Biochemist: The target is the exodeoxyribonuclease 7 small subunit from Leuconostoc.

Target sequence: MSETKTFEDKLQQLEGIVSELEKGDRPLETALADFQTGVGLVKELQGTLKHAEETLAKVMSDDDKLTDLELTND

Starting antibody Fv: VH: EVQLVQSGAEVKKPGESLKISCKGSGYMFTIYPIGWVRQMPGKGLEWMGYILSVLGVIRYSEKFKVQVTISADKSISTAYLQWSSLKASDTAMYYCARGVFGSGFLPTFDVWGQGTLVTVSS VL: DIVMTQTPLSLSVTPGQPASISCRSSQSLEDSDGYNYLHWYLQKPGQSPQLLIYEVSNRESGVPDRFSGSGSGTDFTLKISRVEAEDVGVYYCMQTIQLPLTFGQGTKVEIK

Co-folded model of the target and the binder:
């Protein structure tokens, strides 16, 4: 799904930002901008996971009406 | 389910060191801040700081910046709060809490640990 | 530091009656996009705090609709339309517009 690719892309971008911050040789303004970008990505990732959790909870609730929990092992 | 489980109550003497823990489970630990909140006996809540381990970012309240160290071990989904030299005034309940970002860039705390009571007395 | 002032500090309520708690900040909690970073927590006796309402008026999952929040800028209100026994505890407002994050001093709600 396109959201899955976006999630993995954002994680990779976070790894790049962490790498740049760990170098410690950047101007303050650039380091602050990278930090803000990193938090922005974290916000997006949290939102993506919350949406996925809500979707899964909805699917599991429907399966609970059928009382077949083995089908919800996903 | 999302859970934060803290280490047990501590009874210490002034000058001793202490490290208390907060283990997160049921969620992707590294992208949610862990905040630490102090509640002195009979008093309100005080934010001490947070760690966002995916970025290696630690932010402290200036009141606590010299007094404590916040850290995390990502491999075991655990955050820590530690003192190098406890004082009697450190006697309090200490909570960890999971942070979420809403519309802004600073976290609110949606899931809380059970608290760790630290008693420091001679 | 942003000082958060709650009134009243203590509130005794007959079951089924409404309750209202005020939170005032020493600086605006509104950012340039119009969001207000004011949140409400409840700490029931002997328990950890729990998030009730985030960003003024959004109820956290599982929070009953008898809880509502309103306000902007520096003045905010939490209302409980009909207080129940399970609502007893200390209510805190908290701001997240700037560091350090700060709580109000708390409002103790009791049943009389």
């Amino acid at each position: 799904m396109s959201e899955t690719k976006t999630f993995e892309d954002k994680l990779q971008q976070l790894e790049g930002i962490v790498s740049e911050l760990e170098k410690g040789d950047r101007p303050l303004e650039t380091a602050l901008a990278d930090f803000q970008t990193g938090v922005g990505l974290v916000k997006e990732l949290q939102g993506t996971l919350k949406h996925a959790e809500e979707t899964l909870a909805k699917v599991m609730s429907d399966d609970d009406k059928l009382t077949d929990l083995e089908l919800t092992n996903d | 389910e999302v859970q934060l489980v803290q280490s047990g109550a501590e009874v210490k003497k002034p000058g001793e060191s202490l490290k208390i823990s907060c283990k997160g489970s049921g969620y992707m630990f590294t992208i949610y801040p862990i905040g630490w909140v102090r509640q002195m006996p009979g008093k309100g809540l005080e934010w001490m700081g947070y760690i966002l381990s995916v970025l290696g970012v630690i932010r402290y309240s200036e009141k606590f910046k010299v007094q404590v160290t916040i850290s995390a071990d990502k491999s075991i989904s655990t955050a820590y709060l530690q003192w190098s030299s406890l004082k009697a005034s450190d006697t309090a309940m200490y909570y960890c809490a999971r942070g979420v970002f809403g519309s802004g860039f600073l976290p609110t705390f949606d899931v809380w640990g059970q608290g760790t009571l630290v008693t420091v007395s001679s | 530091d942003i000082v958060m002032t709650q009134t009243p500090l203590s509130l005794s309520v007959t079951p089924g009656q409404p309750a209202s708690i005020s939170c005032r900040s020493s600086q605006s909690l509104e950012d340039s996009d119009g969001y207000n970073y004011l949140h409400w927590y409840l700490q029931k006796p002997g328990q950890s705090p729990q998030l009730l309402i985030y960003e003024v008026s959004n109820r956290e999952s599982g929070v009953p609709d008898r809880f509502s929040g309103s306000g902007s800028g520096t003045d905010f209100t939490l209302k409980i339309s009909r207080v129940e026994a399970e609502d007893v505890g200390v209510y805190y407002c908290m701001q997240t517009i700037q560091l350090p994050l700060t709580f109000g001093q708390g409002t103790k709600v009791e049943i009389k």

Every structure and every change in binding here comes from computation, not measurement.

With each chain numbered sequentially, HC for heavy and LC for light, what does HC Leu55 to Asn do?

Structural biologist: The leucine, in CDR-H2, lies against target Leu14, Gly38 and Val39. The variant comes out behind in the prediction, so the starting antibody remains the working design. No reliable binding arrangement emerges, but a polar amide probably suits this nonpolar patch poorly.

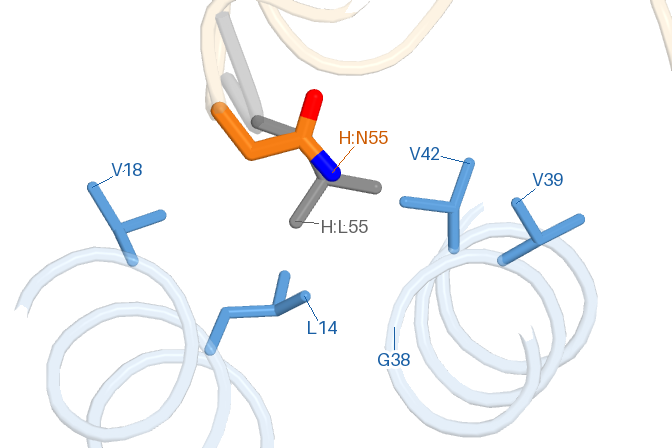
HC Leu55 to Asn, overlaid on the earlier pose, with the old side chain gray, the new one orange, and target Leu14, Gly38 and Val39 blue. Here and below, any dashes link polar atoms that lie close in one sampled model; the text follows the consensus of the predictions, so the two can differ.

Biochemist: What about HC Phe105 to Asp?

Structural biologist: This CDR-H3 ring rests on target Val39 and Lys43. The edit is predicted to be helpful and enters the working design. The aspartate forms a salt bridge with Lys43, which suggests that pairing with the lysine's charge is worth more here than covering it with a ring.

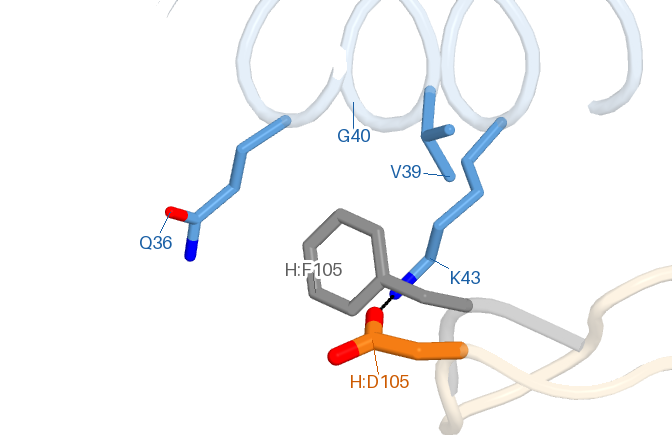
HC Phe105 to Asp, beside target Val39 and Lys43.

Biochemist: And HC Leu52 to Phe?

Structural biologist: Leu52, in CDR-H2, contacts target Val42. In the prediction this variant comes out behind. Phenylalanine meets the same valine, so the contacts don't explain the difference; a rigid ring may simply fit less comfortably.

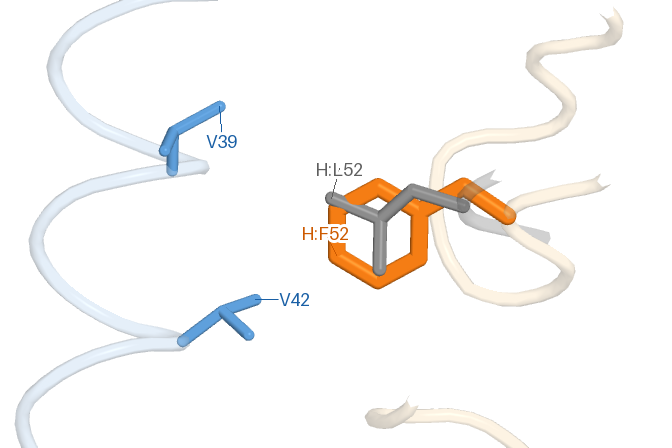
HC Leu52 to Phe, with target Val39 and Val42.

Biochemist: How do HC Tyr32 to Lys, Leu52 to Pro and Phe101 to Asp fare together?

Structural biologist: Tyr32, in CDR-H1, leans on target Gln46, and Leu52 on target Val42. Phe101, in CDR-H3, covers target Val42 and Lys43 and has a backbone hydrogen bond to Gln46. The combination is predicted to be very harmful, and its placement is uncertain. Replacing packed rings with charges could be costly, and proline could distort the loop, but their effects can't be separated.

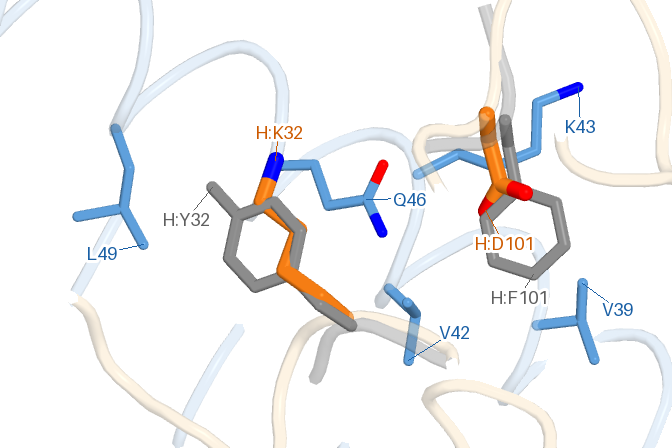
HC Phe101 to Asp and Tyr32 to Lys, overlaid on the earlier pose near target Val42, Lys43 and Gln46.

Biochemist: What happens with HC Phe101 to Tyr?

Structural biologist: The phenylalanine again starts against target Val42 and Lys43. Tyrosine comes out ahead in the prediction and joins HC Asp105 in the working design. It keeps those contacts and the backbone bond to target Gln46, and now packs against that glutamine too, which may account for the gain.

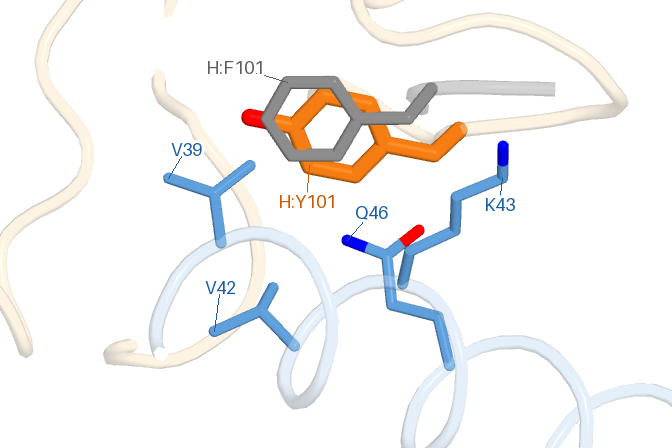
HC Phe101 to Tyr, with target Val42, Lys43 and Gln46.

Biochemist: And HC Gly99 to Glu?

Structural biologist: This CDR-H3 glycine only grazes target Gln46. The variant falls far behind in the prediction, with no dependable model of the complex. The loop may need glycine's small size or its unusual backbone freedom.

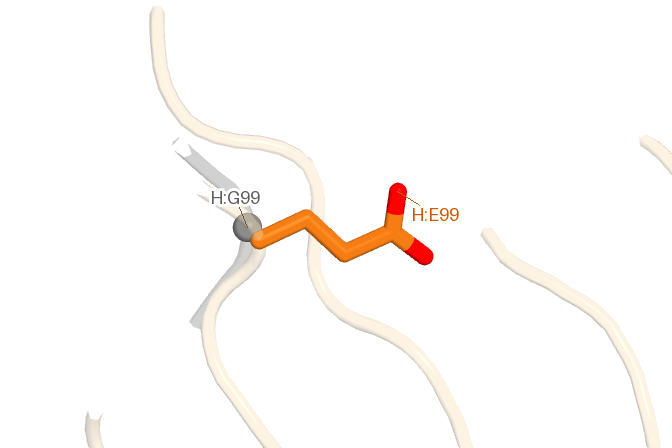
HC Gly99 to Glu, with no target residue near enough to draw.

Biochemist: What of HC Ile31 to Leu, Val54 to Ile and Tyr101 to Phe?

Structural biologist: Ile31, in CDR-H1, touches target Val42 and has a backbone bond to Gln46. Val54, in CDR-H2, meets target Leu14, while Tyr101 spans target Val42, Lys43 and Gln46. The set is predicted to be helpful, and all three edits pass into the working design.

HC Leu31 now contacts target Leu45, HC Ile54 stays on Leu14, and HC Phe101 rests on Lys43, with the backbone bonds intact. Elsewhere, HC Leu55 reaches target Val42, framework HC Lys74 pairs with target Glu22, and HC Arg98 approaches the like-charged target Lys50. A better hydrophobic fit is plausible, though no single edit can take the credit.

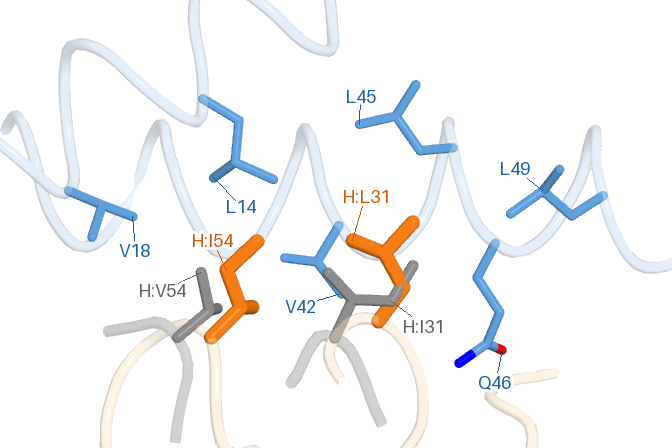
HC Ile31 to Leu and Val54 to Ile, with target Leu14, Val42, Leu45 and Gln46.

Biochemist: What does LC Glu60 to Phe do?

Structural biologist: That CDR-L2 glutamate makes a salt bridge with target Lys50. Replacing it is predicted to be very harmful. The ring finds no lasting contact, and the bridges from HC Lys74 to target Glu22 and HC Arg98 to target Glu53 also disappear. Some added packing elsewhere apparently cannot make up for the lost charge pairs.

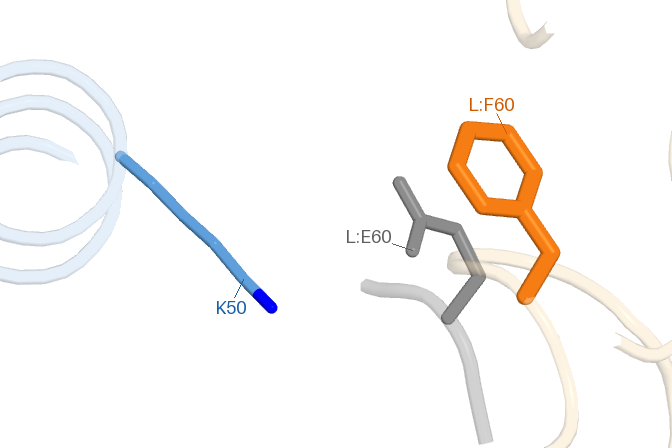
LC Glu60 to Phe, with target Lys50.

Biochemist: How about HC Leu52 to Lys, Arg98 to Ser and Phe101 to Val?

Structural biologist: Leu52 sits on target Val42, Arg98 in CDR-H3 pairs with target Glu53, and Phe101 lies along target Lys43. This variant comes out far behind in the prediction and cannot be placed with confidence. A charge on a nonpolar patch, a missing salt bridge and a missing ring could each contribute.

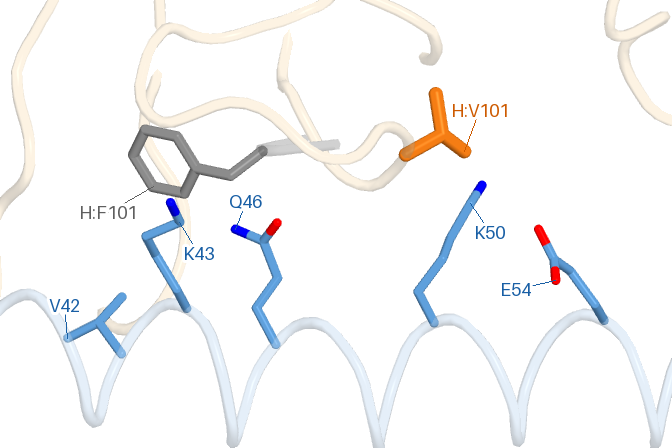
HC Phe101 to Val, overlaid on the earlier pose near target Val42, Lys43 and Gln46.

Biochemist: And HC Val57 to Ile, Phe101 to Ser and Asp110 to Phe?

Structural biologist: Val57, in CDR-H2, touches target Phe35, and Phe101 target Lys43. Asp110, in CDR-H3, bridges to target Lys50 near Glu53. Together the edits are predicted to be very harmful. Isoleucine keeps its contact, serine retains only the backbone bond to target Gln46, and HC Phe110 has no steady partner. The salt bridges from HC Arg98 and LC Glu60 go as well, so both lost packing and a disrupted charge network may matter.

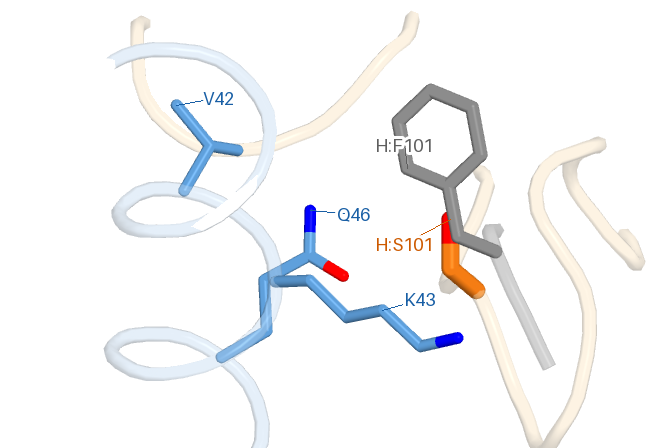
HC Phe101 to Ser, with target Val42, Lys43 and Gln46.

Biochemist: What about HC Val100 to Ala?

Structural biologist: This CDR-H3 valine brushes target Gln46 and Lys50. Alanine comes out behind in the prediction. It skims only Gln46, while HC Tyr32 gains contact with Lys50. Such small shifts explain little; perhaps valine helps support the loop.

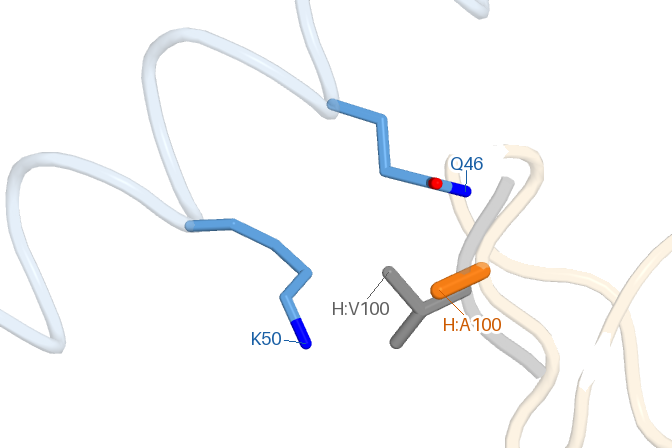
HC Val100 to Ala, with target Gln46 and Lys50.

Biochemist: How does HC Asp110 to Asn fare?

Structural biologist: The aspartate pairs with target Lys50, and this edit is predicted to be very harmful. Asparagine holds no stable contact, and HC Arg98 and Lys74 lose their salt bridges. Since asparagine is almost the same size but neutral, the negative charge is probably what counts.

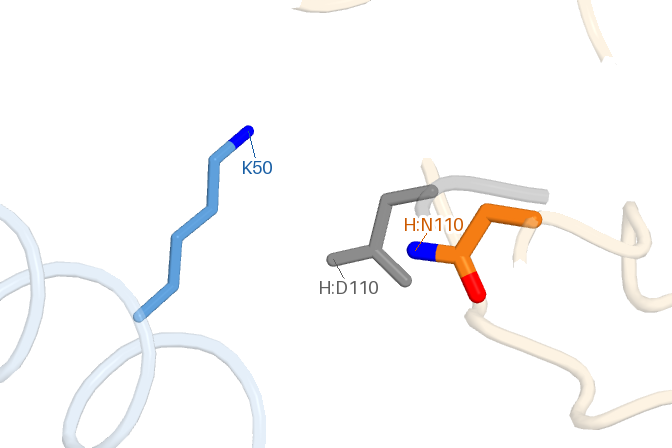
HC Asp110 to Asn, with target Lys50.

Biochemist: And HC Ile54 to Trp?

Structural biologist: The isoleucine rests against target Leu14. Tryptophan comes out far behind in the prediction. It reaches both Leu14 and Val42, but its neighbors change partners: HC Leu52 leaves target Val42 for Phe35, and HC Leu55 leaves target Gly38 and Val39 for Val18. The bulky ring seems to gain its contact at the expense of the whole loop's fit.

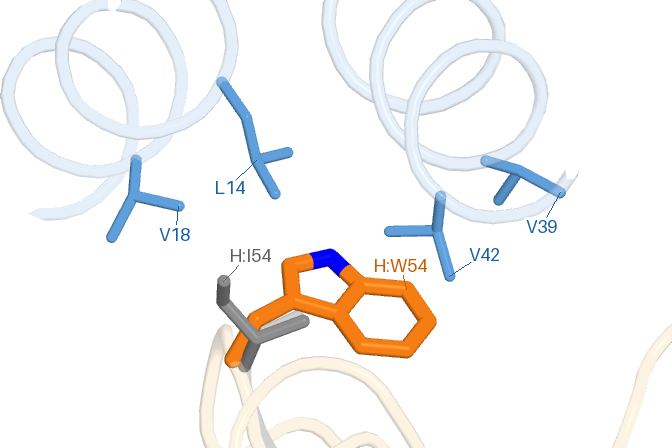
HC Ile54 to Trp, with target Leu14, Val18, Val39 and Val42.

Biochemist: What happens with HC Val100 to Met, HC Asp105 to Phe and LC Tyr37 to Phe?

Structural biologist: Val100 lightly touches target Gln46 and Lys50, Asp105 pairs with target Lys43, and Tyr37, in CDR-L1, has no consistent target contact. The combination is predicted to be very harmful and yields no trustworthy arrangement. Losing the Lys43 bridge fits the earlier preference for aspartate, although the other edits may share the blame.

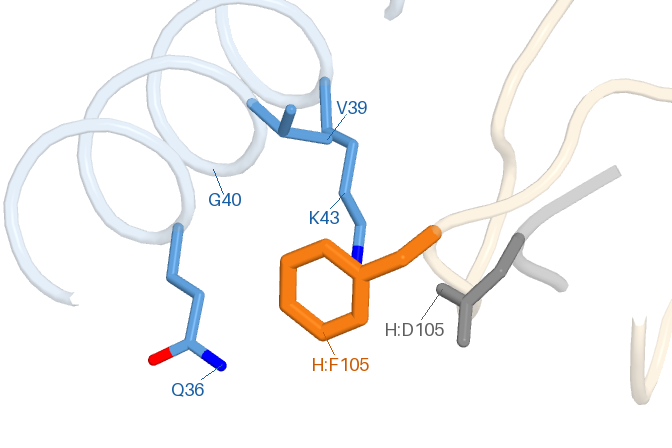
HC Asp105 to Phe, with target Val39 and Lys43.

Biochemist: What of HC Ile54 to Met, Arg98 to Val and Phe101 to Ser?

Structural biologist: Their main partners are target Leu14, Glu53 and Lys43, respectively. In the prediction the variant lands far behind. Methionine adds target Val18, but the valine and serine make no lasting contact, and target Lys50 loses its bridges to HC Asp110 and LC Glu60. Those losses probably outweigh any added packing.

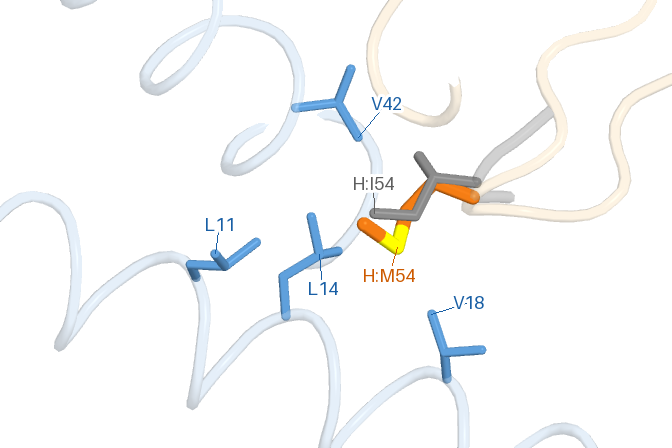
HC Ile54 to Met, with target Leu14 and Val18.

Biochemist: And HC Arg98 to Asn alone?

Structural biologist: The arginine bridges to target Glu53 while sitting near the positive Lys50. The edit is predicted to be very harmful. Asparagine removes that possible repulsion but engages nothing steadily, and HC Asp110 and Lys74 lose their bridges. Arginine may therefore organize the nearby charges as well as supply its own.

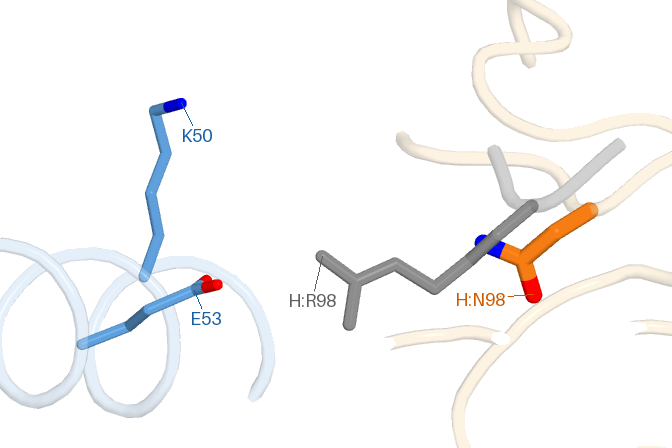
HC Arg98 to Asn, with target Lys50 and Glu53.

Biochemist: What does HC Leu55 to Ser do?

Structural biologist: In the working design this leucine covers target Gly38, Val39 and Val42. Serine comes out far behind in the prediction, leaving the binding geometry unresolved. As with asparagine here, a smaller polar group presumably cannot fill the nonpolar hollow that a glycine leaves on a helix.

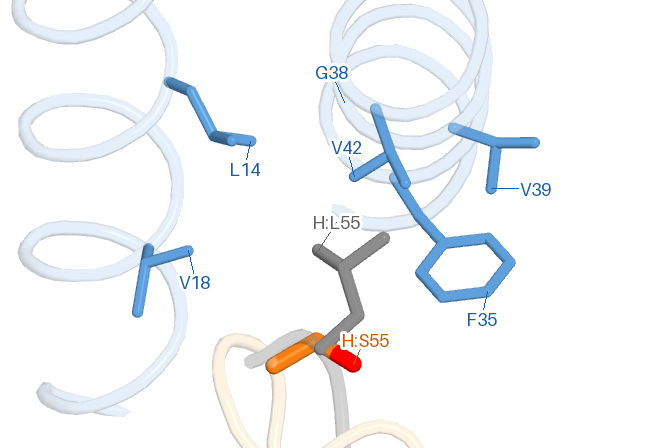
HC Leu55 to Ser, with target Gly38, Val39 and Val42.

Biochemist: How about HC Tyr27 to Arg, Ile54 to Asn and Leu55 to Val?

Structural biologist: Tyr27, in CDR-H1, just reaches target Glu53. Ile54 contacts target Leu14, and Leu55 the patch around target Gly38. These edits are predicted to be very harmful as a group. Without a reliable model of the complex, poorer CDR-H2 packing is only a plausible explanation.

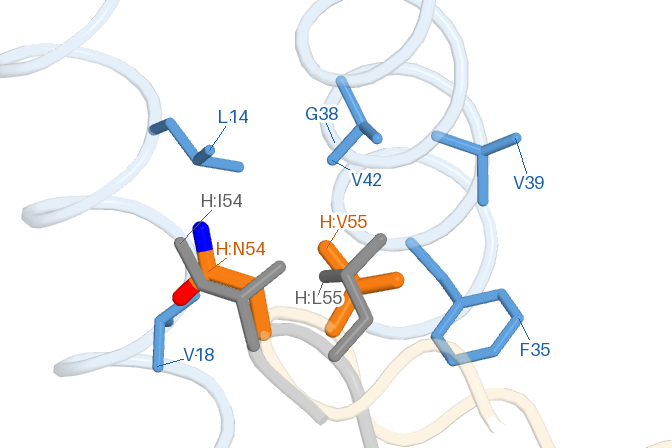
HC Leu55 to Val and Ile54 to Asn, with target Leu14, Gly38, Val39 and Val42.

Biochemist: Which design ranks best overall?

Structural biologist: The working design carrying HC Ile31 to Leu, Val54 to Ile and Phe105 to Asp, with position 101 back at phenylalanine. It comes out far ahead of the start in the prediction, and its modelled interface is moderately confident.

Its sequence: VH: EVQLVQSGAEVKKPGESLKISCKGSGYMFTLYPIGWVRQMPGKGLEWMGYILSILGVIRYSEKFKVQVTISADKSISTAYLQWSSLKASDTAMYYCARGVFGSGDLPTFDVWGQGTLVTVSS VL: DIVMTQTPLSLSVTPGQPASISCRSSQSLEDSDGYNYLHWYLQKPGQSPQLLIYEVSNRESGVPDRFSGSGSGTDFTLKISRVEAEDVGVYYCMQTIQLPLTFGQGTKVEIK

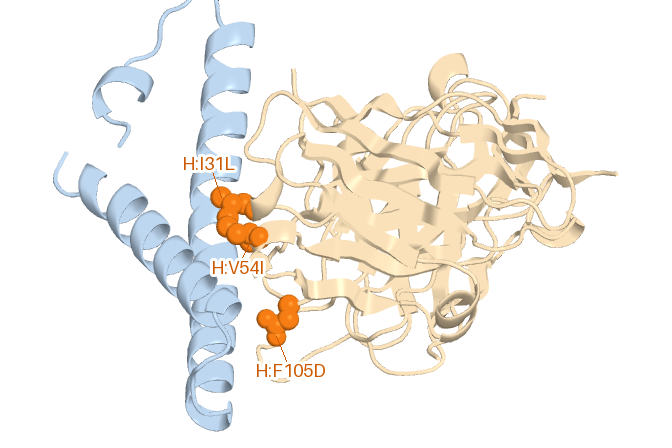
The whole final complex, with the target pale blue, the binder pale orange, and side chains that differ from the start as orange spheres.

Biochemist: So what does this target want from a binder?

Structural biologist: The predictions favor medium-sized aliphatic side chains on its nonpolar helical surface: HC Leu31 on target Leu45, HC Leu52 on Val42, HC Ile54 on Leu14, and HC Leu55 over Gly38, Val39 and Val42. They favor an aromatic ring at HC 101 against target Lys43, with backbone hydrogen bonds from HC 31 and 101 to target Gln46.

Beside that surface, they favor complementary charges: HC Asp105 for target Lys43, HC Asp110 and LC Glu60 for target Lys50, and HC Arg98 for target Glu53. They argue against neutralizing those binder charges, putting polar residues at HC 55 or bulky rings at HC 52 and 54, trimming HC Val100, or placing a large charged side chain at HC Gly99.